Fitting a nanobody to a Nocardia oxidase-like protein

How does a binder satisfy exposed backbone, greasy side chains and charges of both signs on a single patch of protein? That is the problem posed by this site, built from strands, helices and loops, on a putative pyridoxamine 5'-phosphate oxidase-like protein from Nocardia. The binder is a 125-residue nanobody. All structures and binding outcomes here are computer predictions, not measurements.

The target: MRQQAAPRALTDRKQHVLELLTGPGHLWLATAADSLPHLVPLAFAYGEGDLLMVTKPGTRSVRSLRDAGRARAALGDTRDVVLIDGTTTFFDPQAVTGQLGALLDTLPMGRRVPGSVGLRLRPDRIQAWQSMAEIGDRTLMSGGRWLV

The starting nanobody: QVQLQESGGGLVQAGGSLRLSCTTSGFTLDLSGISWFRQAPGEEREFVGAIDIVDSSTDYADSVEGRFTISRDNAKNTFYLQMNSLKTEDTAVYYCARLRRWNESLRSPSYYDVWGQGTQVTVSS

Backbone model:
């Protein structure tokens, strides 16, 4: 027998999302082109409210995002769900300095890989839940602003 | 805030060459390239060309294709417009503008929100 946990307070859910964002890790990045979805894992760093990744310019994800400019990231797993929607831009990882540069240096594919391209996902919607009791009130960010 | 500064303008004779620079500062994660525009007196801004950082793809206006080349210097956050075989019709104030996304709107001046102050190029006959 499995019982559903009581819903966490929204502030606790936000804190959990922030812990996942600020810890070392990978995310699943979902992109689409011509109505065909694509899903790949990428290492990321979280800085100044943005998710930062470094990848190669020839990947399907990069080609899709040149046109669409939006993506969804998934953190956690199917029983600890965090979904982040947002706009994407590209950047030159070698041109980034300071604290953001230090964050990029923590990624496996860092600024030292010739021809690499940076990808920034700026969140505008975040949803998180760990139980069915949390699904009805799962939105923690809307319009680029935290609701809690 | 991103700042753009053009330099390298001046007076040159027809058939000559000139290289413009666009130096970028004050941005980290929201510059995917730059575009060059020009404006002659009494005219609207006209697309010259664009380059992105993803694969160095370029797009040029028909009037400058084969004569102008856009390039970049990653180490100095600088983009260049090399102008060869200059004509009197190339006389204008040249502007660089921040490219956020490579799409079909990149040739329109209204697509852009951050511009440099411009540099004058005058081609004499």

Numbering runs sequentially along each chain, with no antibody scheme. Every swap is made in the binder, and each mutant is built from and compared with the best design so far.

What happens to affinity for the target when F27Y and L31W are introduced into CDR1, the first binding loop?

Prediction: Affinity rises sharply. F27 has no steady partner, whereas Y27 rests against target A95, V96 and T97. L31 only grazes target F90 and F91, whereas W31 meets target D92 and forms a backbone hydrogen bond with F90. Some neighboring contacts are lost, but the loop seems better anchored. Neither swap can take sole credit, and both carry forward.

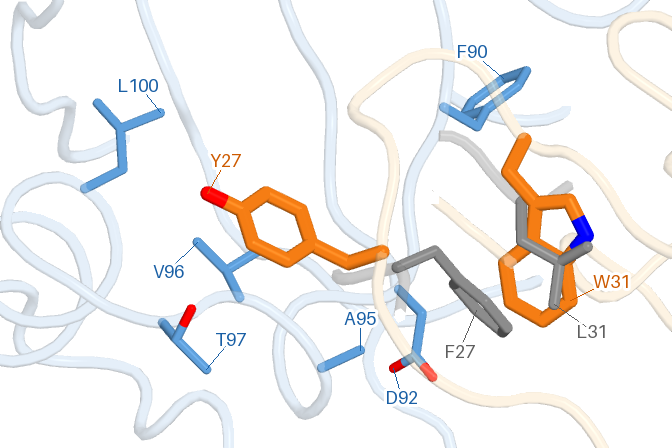
F27Y and L31W near target F90, D92 and A95 to T97, with the old binder overlaid on the new pose, old side chains gray, new ones orange and target residues blue. Here and below, any dashes link polar atoms that lie close in one sampled model; the text follows the consensus of the predictions, so the two can differ.

Does W31F, in CDR1, strengthen, weaken or preserve binding?

Prediction: It weakens binding. The smaller ring only brushes target F90 and F91, and the backbone bond and D92 contact disappear. Binder Y27 also shifts to target D50 and R120, suggesting that tryptophan helps position the whole loop.

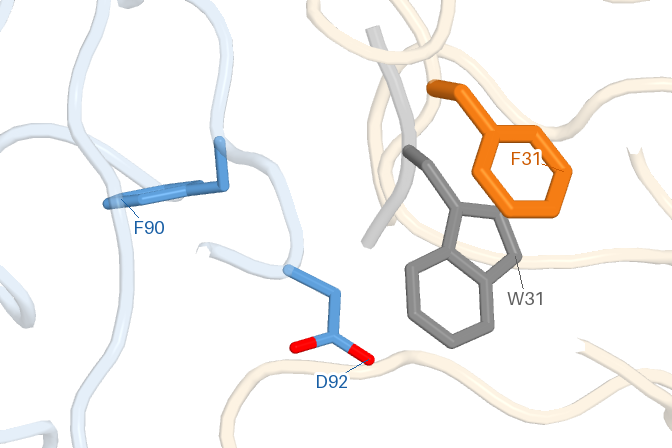
W31F beside target F90 and D92.

If W102E were made in CDR3, would binding suffer?

Prediction: Yes, severely. W102 lies against target R66, and aromatic rings are good partners for arginine's flat, charged tip. Glutamate offers an opposite charge but no broad face. The mutant cannot be placed reliably on the target, so this explanation is an inference.

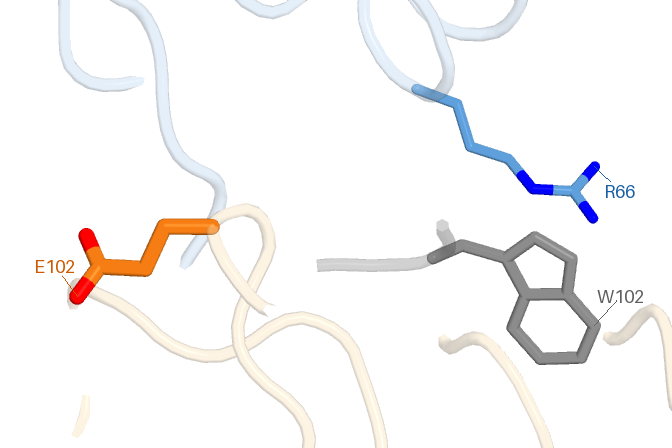
W102E near target R66, overlaid on the earlier design's pose.

What happens to affinity when L29G is introduced into CDR1?

Prediction: Affinity falls steeply. L29 nestles against target F91 and R120 and makes a backbone hydrogen bond to T89. Glycine removes the hydrophobic side chain and may loosen the loop, though the mutant's binding position is uncertain.

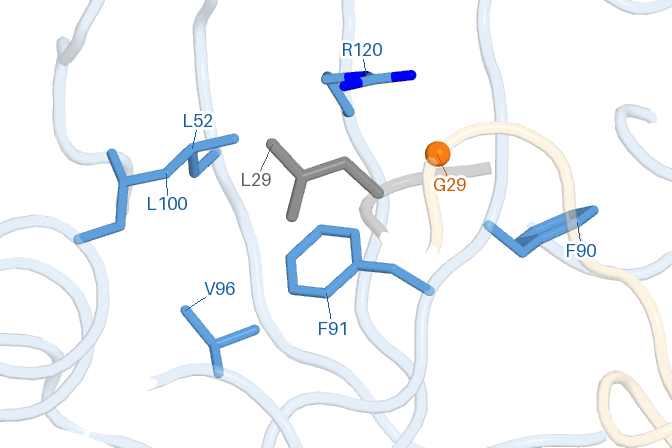
L29G among target L52, F91, L100 and R120.

Do I53R and D55E, together in CDR2, strengthen, weaken or preserve binding?

Prediction: They weaken it greatly. Where I53 makes only glancing contact, R53 forms a salt bridge with target D92 and a hydrogen bond to the F91 backbone. E55 reaches the backbone of target G58 and still touches R66, but lacks D55's salt bridge to it. Binder Y27 also loses target T97. The losses may outweigh the new bonds, but the swaps cannot be judged separately.

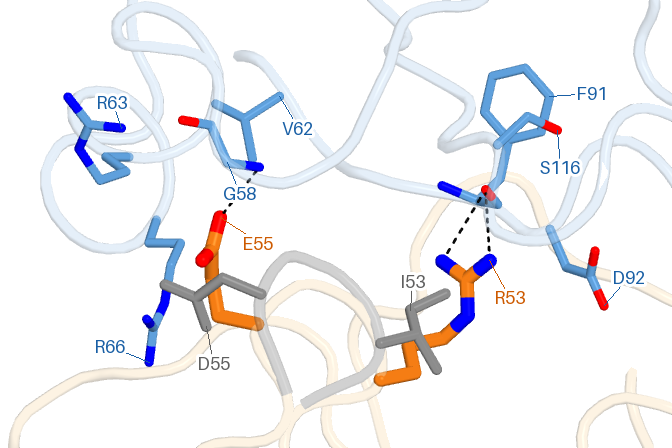
I53R and D55E with target G58, R66, F91 and D92.

If S32G were made in CDR1, would binding suffer?

Prediction: No, it would hold about steady. S32 only skims target F90, and glycine makes no lasting contact, so little seems to be at stake. The best design so far keeps its serine.

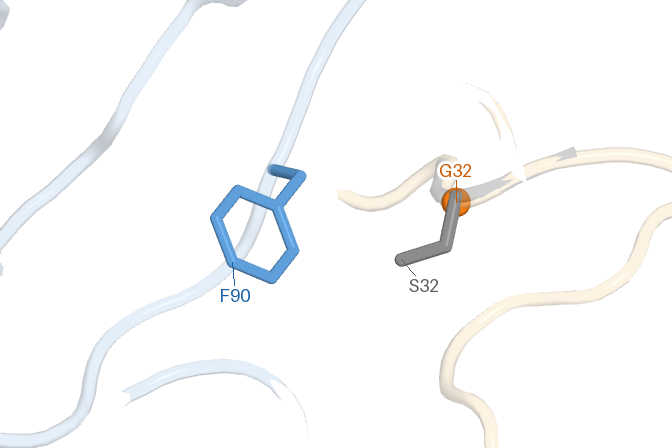
S32G beside target F90.

What happens to affinity when D30I is introduced into CDR1?

Prediction: Affinity drops a long way. D30 sits against target T89, and its backbone hydrogen-bonds to that of F90. No dependable arrangement emerges for the mutant. A greasy side chain that branches close to the backbone may suit this stretch poorly.

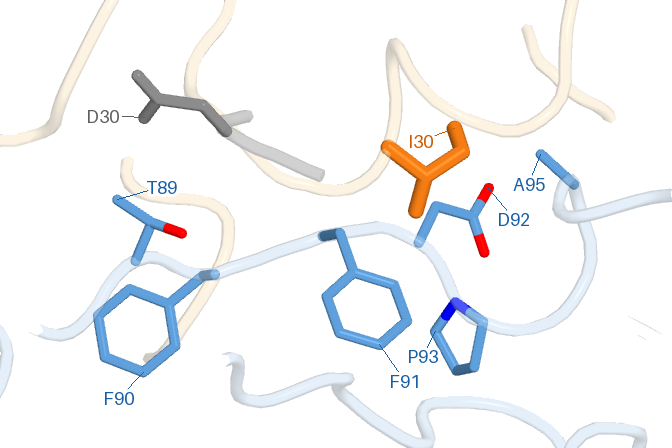
D30I near target T89 and F90, overlaid on the earlier design's pose.

Do Y27K in CDR1 and S57K in CDR2 together strengthen, weaken or preserve binding?

Prediction: They weaken it severely. Beforehand, Y27 covers target A95 to T97 and S57 hydrogen-bonds to target R66. Lysine could be a poor substitute for the ring, or be repelled by the arginine. With paired swaps and an unreliable structure, the cause stays open.

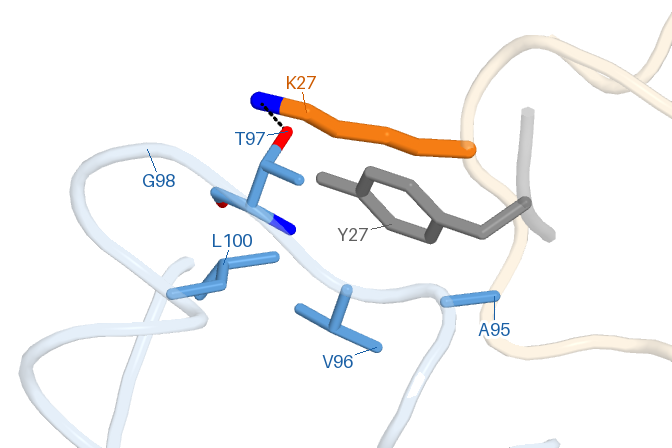
Y27K near target A95, V96 and T97.

If D52Q were made in CDR2, would binding suffer?

Prediction: Yes, it would. D52 forms a salt bridge with target R66, while neutral glutamine merely leans on it. The longer side chain may take up room there without offering charge attraction in return. A new contact between binder V54 and target V117 is not enough to compensate.

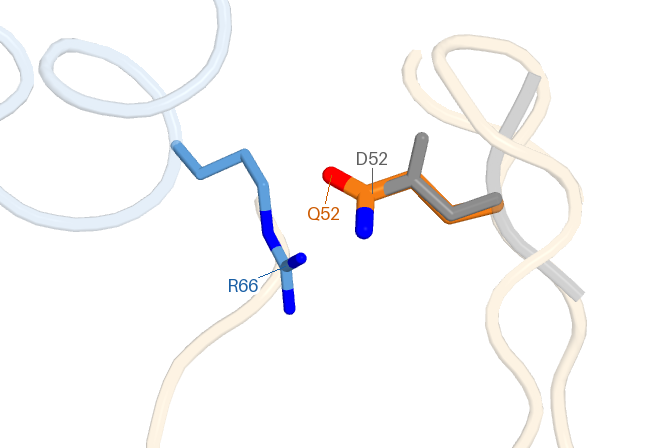
D52Q beside target R66.

What happens to affinity when Y27L in CDR1 and D52E in CDR2 are introduced together?

Prediction: Affinity falls heavily. Leucine removes the ring lying along target A95 to T97, and glutamate lengthens the acid paired with target R66. Keeping hydrophobicity and charge apparently does not suffice, but the mutant's placement is too doubtful to explain more, and either swap could be responsible.

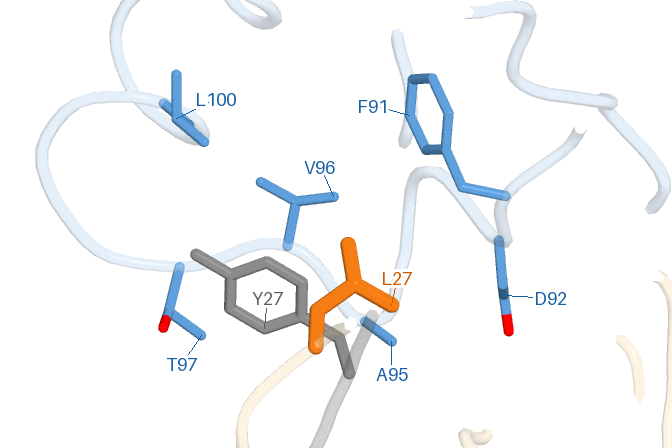
Y27L near target A95, V96, T97 and L100.

Does L29E, in CDR1, strengthen, weaken or preserve binding?

Prediction: It weakens binding greatly, and no trustworthy complex emerges. Glutamate could in principle pair with target R120, but leucine also touches the ring of target F91. Moving a charge out of water into these partly greasy surroundings is probably costly.

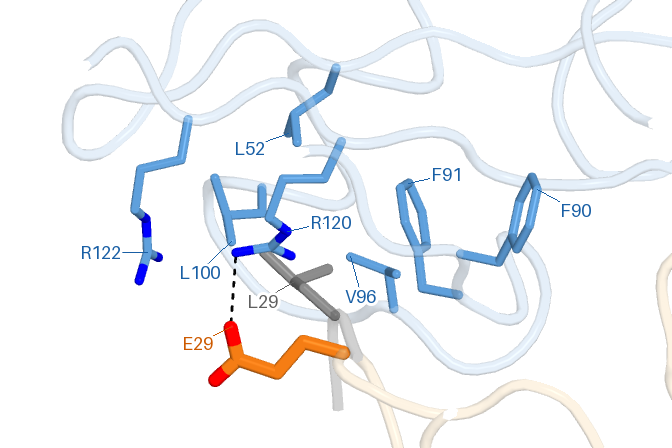
L29E among target L52, F91, L100 and R120.

If S32E were made in CDR1, would binding suffer?

Prediction: Yes, badly. Unlike serine, glutamate presses against target F90 and hydrogen-bonds to its backbone. Meanwhile binder W31 loses its own backbone bond to F90, binder R101 loses its bond to target L65, and binder Y27 shifts its contacts. The larger side chain appears to win its bond by disturbing its neighbors.

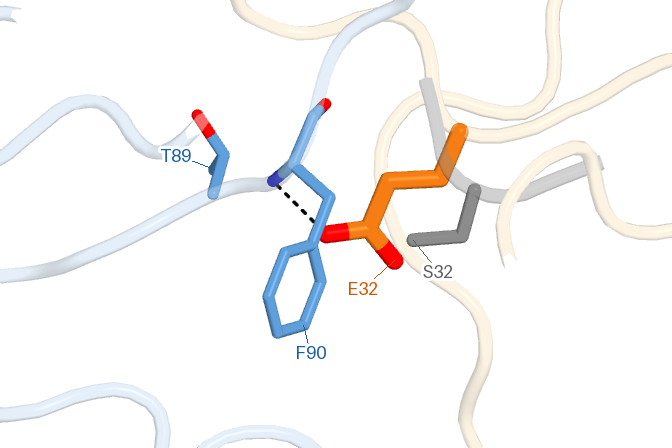
S32E beside target T89 and F90.

What happens to affinity when D30T is introduced into CDR1?

Prediction: Affinity falls. Threonine keeps the contact with target T89 but loses the backbone bond to F90, and binder R101 lets go of target L65. Threonine branches like isoleucine, so both may strain the loop, with threonine's polarity perhaps softening the cost.

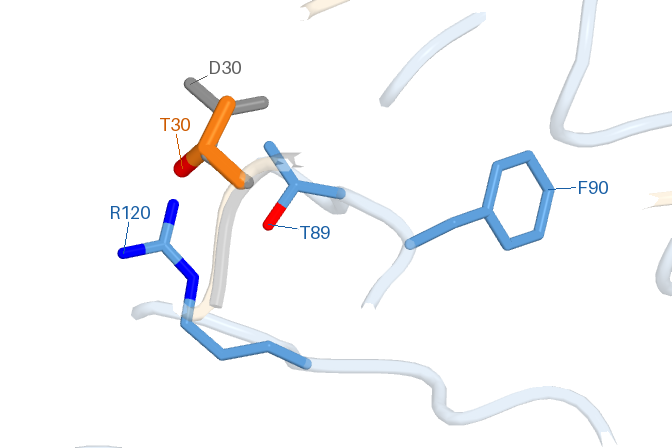
D30T with target T89, F90 and R120.

Do Y27F and S32T, together in CDR1, strengthen, weaken or preserve binding?

Prediction: They weaken it. F27 retains tyrosine's contacts with target A95 to T97, and T32 touches target F90 more firmly than serine does. However, binder R101 loses its hydrogen bonds to the backbones of target L65 and T88. The missing hydroxyl, the added methyl or both could be involved.

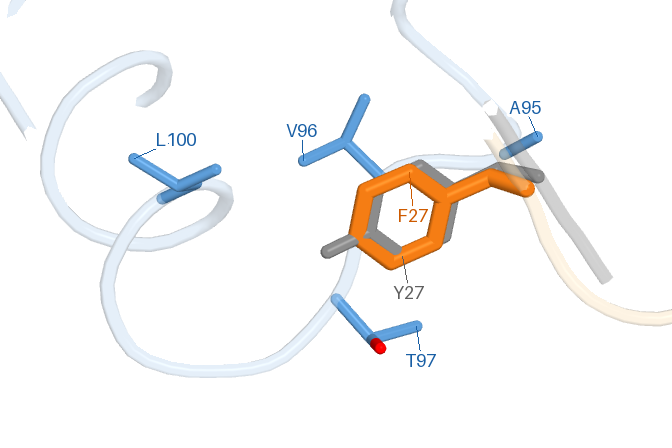
Y27F near target A95, V96 and T97.

If L29W were made in CDR1, would binding suffer?

Prediction: Yes, a great deal. Tryptophan keeps leucine's contacts and adds target L52, V96 and L100. Yet binder R72, in the framework, loses its salt bridge to target D92, while binder Y27 and R101 lose target T97 and L65, respectively. The bulky ring may fill its own niche while nudging the rest of the nanobody out of place.

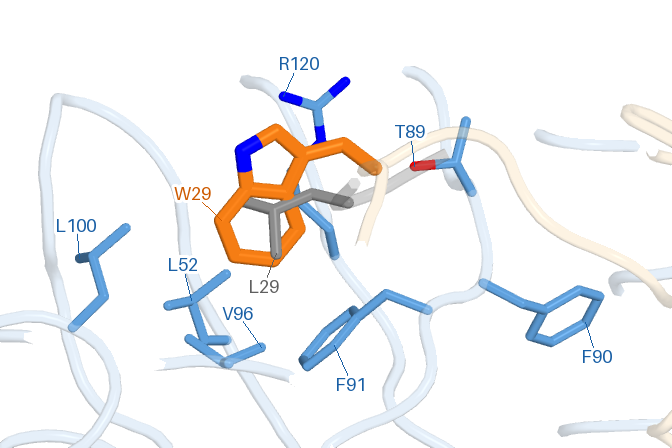
L29W among target L52, F91, V96, L100 and R120.

What happens to affinity when D52S is introduced into CDR2?

Prediction: Affinity rises, and the swap is kept. The salt bridge to target R66 disappears and serine finds no steady partner, so the contacts do not explain the gain. Since glutamine fares worse, removing the charge cannot be the whole story. A small residue may leave R66 more room to engage binder D55 and W102.

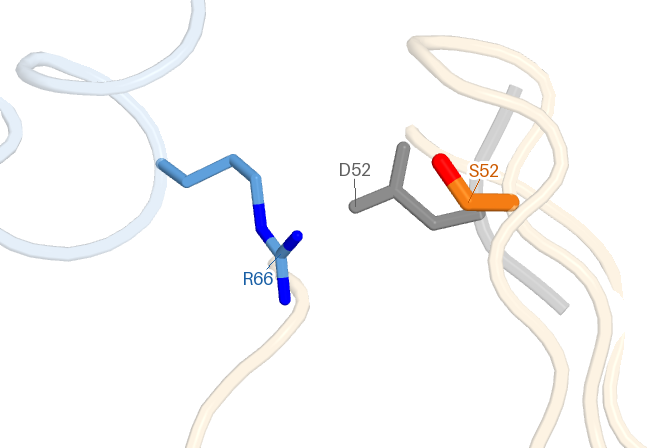
D52S beside target R66.

The best design overall carries F27Y, L31W and D52S. It is predicted to bind far better than the start, with a confidently modelled interface.

Its sequence: QVQLQESGGGLVQAGGSLRLSCTTSGYTLDWSGISWFRQAPGEEREFVGAISIVDSSTDYADSVEGRFTISRDNAKNTFYLQMNSLKTEDTAVYYCARLRRWNESLRSPSYYDVWGQGTQVTVSS

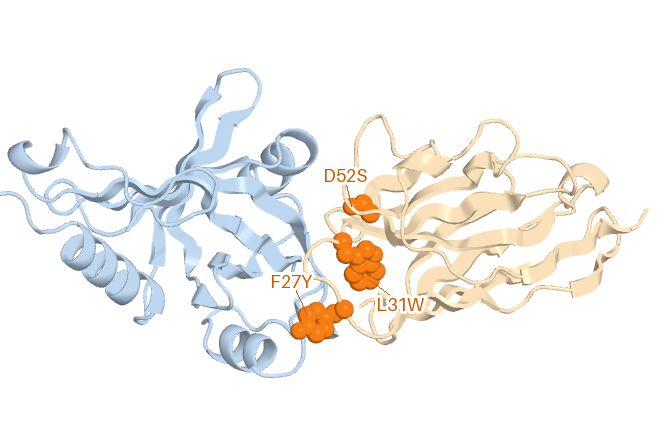
The final complex, with the target pale blue, the binder pale orange and the side chains changed by F27Y, L31W and D52S as orange spheres.

What does this target want? The predictions favor a CDR1 held by backbone hydrogen bonds along target T89 and F90. On the binder, that means tyrosine at 27 to cover target A95 to T97, a medium hydrophobic leucine at 29, aspartate at 30, tryptophan at 31 and a small residue at 32. Around target R66, they favor binder D55 for charge, W102 for an aromatic face and a small serine at 52. Binder R72 pairs with target D92 and binder R101 bonds to the target backbone, though neither is tested by a swap.

The predictions argue against glycine, charge or extra bulk at binder position 29, side chains that branch near the backbone at 30, glutamate at 32 or 102, and glutamine at 52. They also warn against gaining a local contact at the expense of those that hold the rest of the interface in place.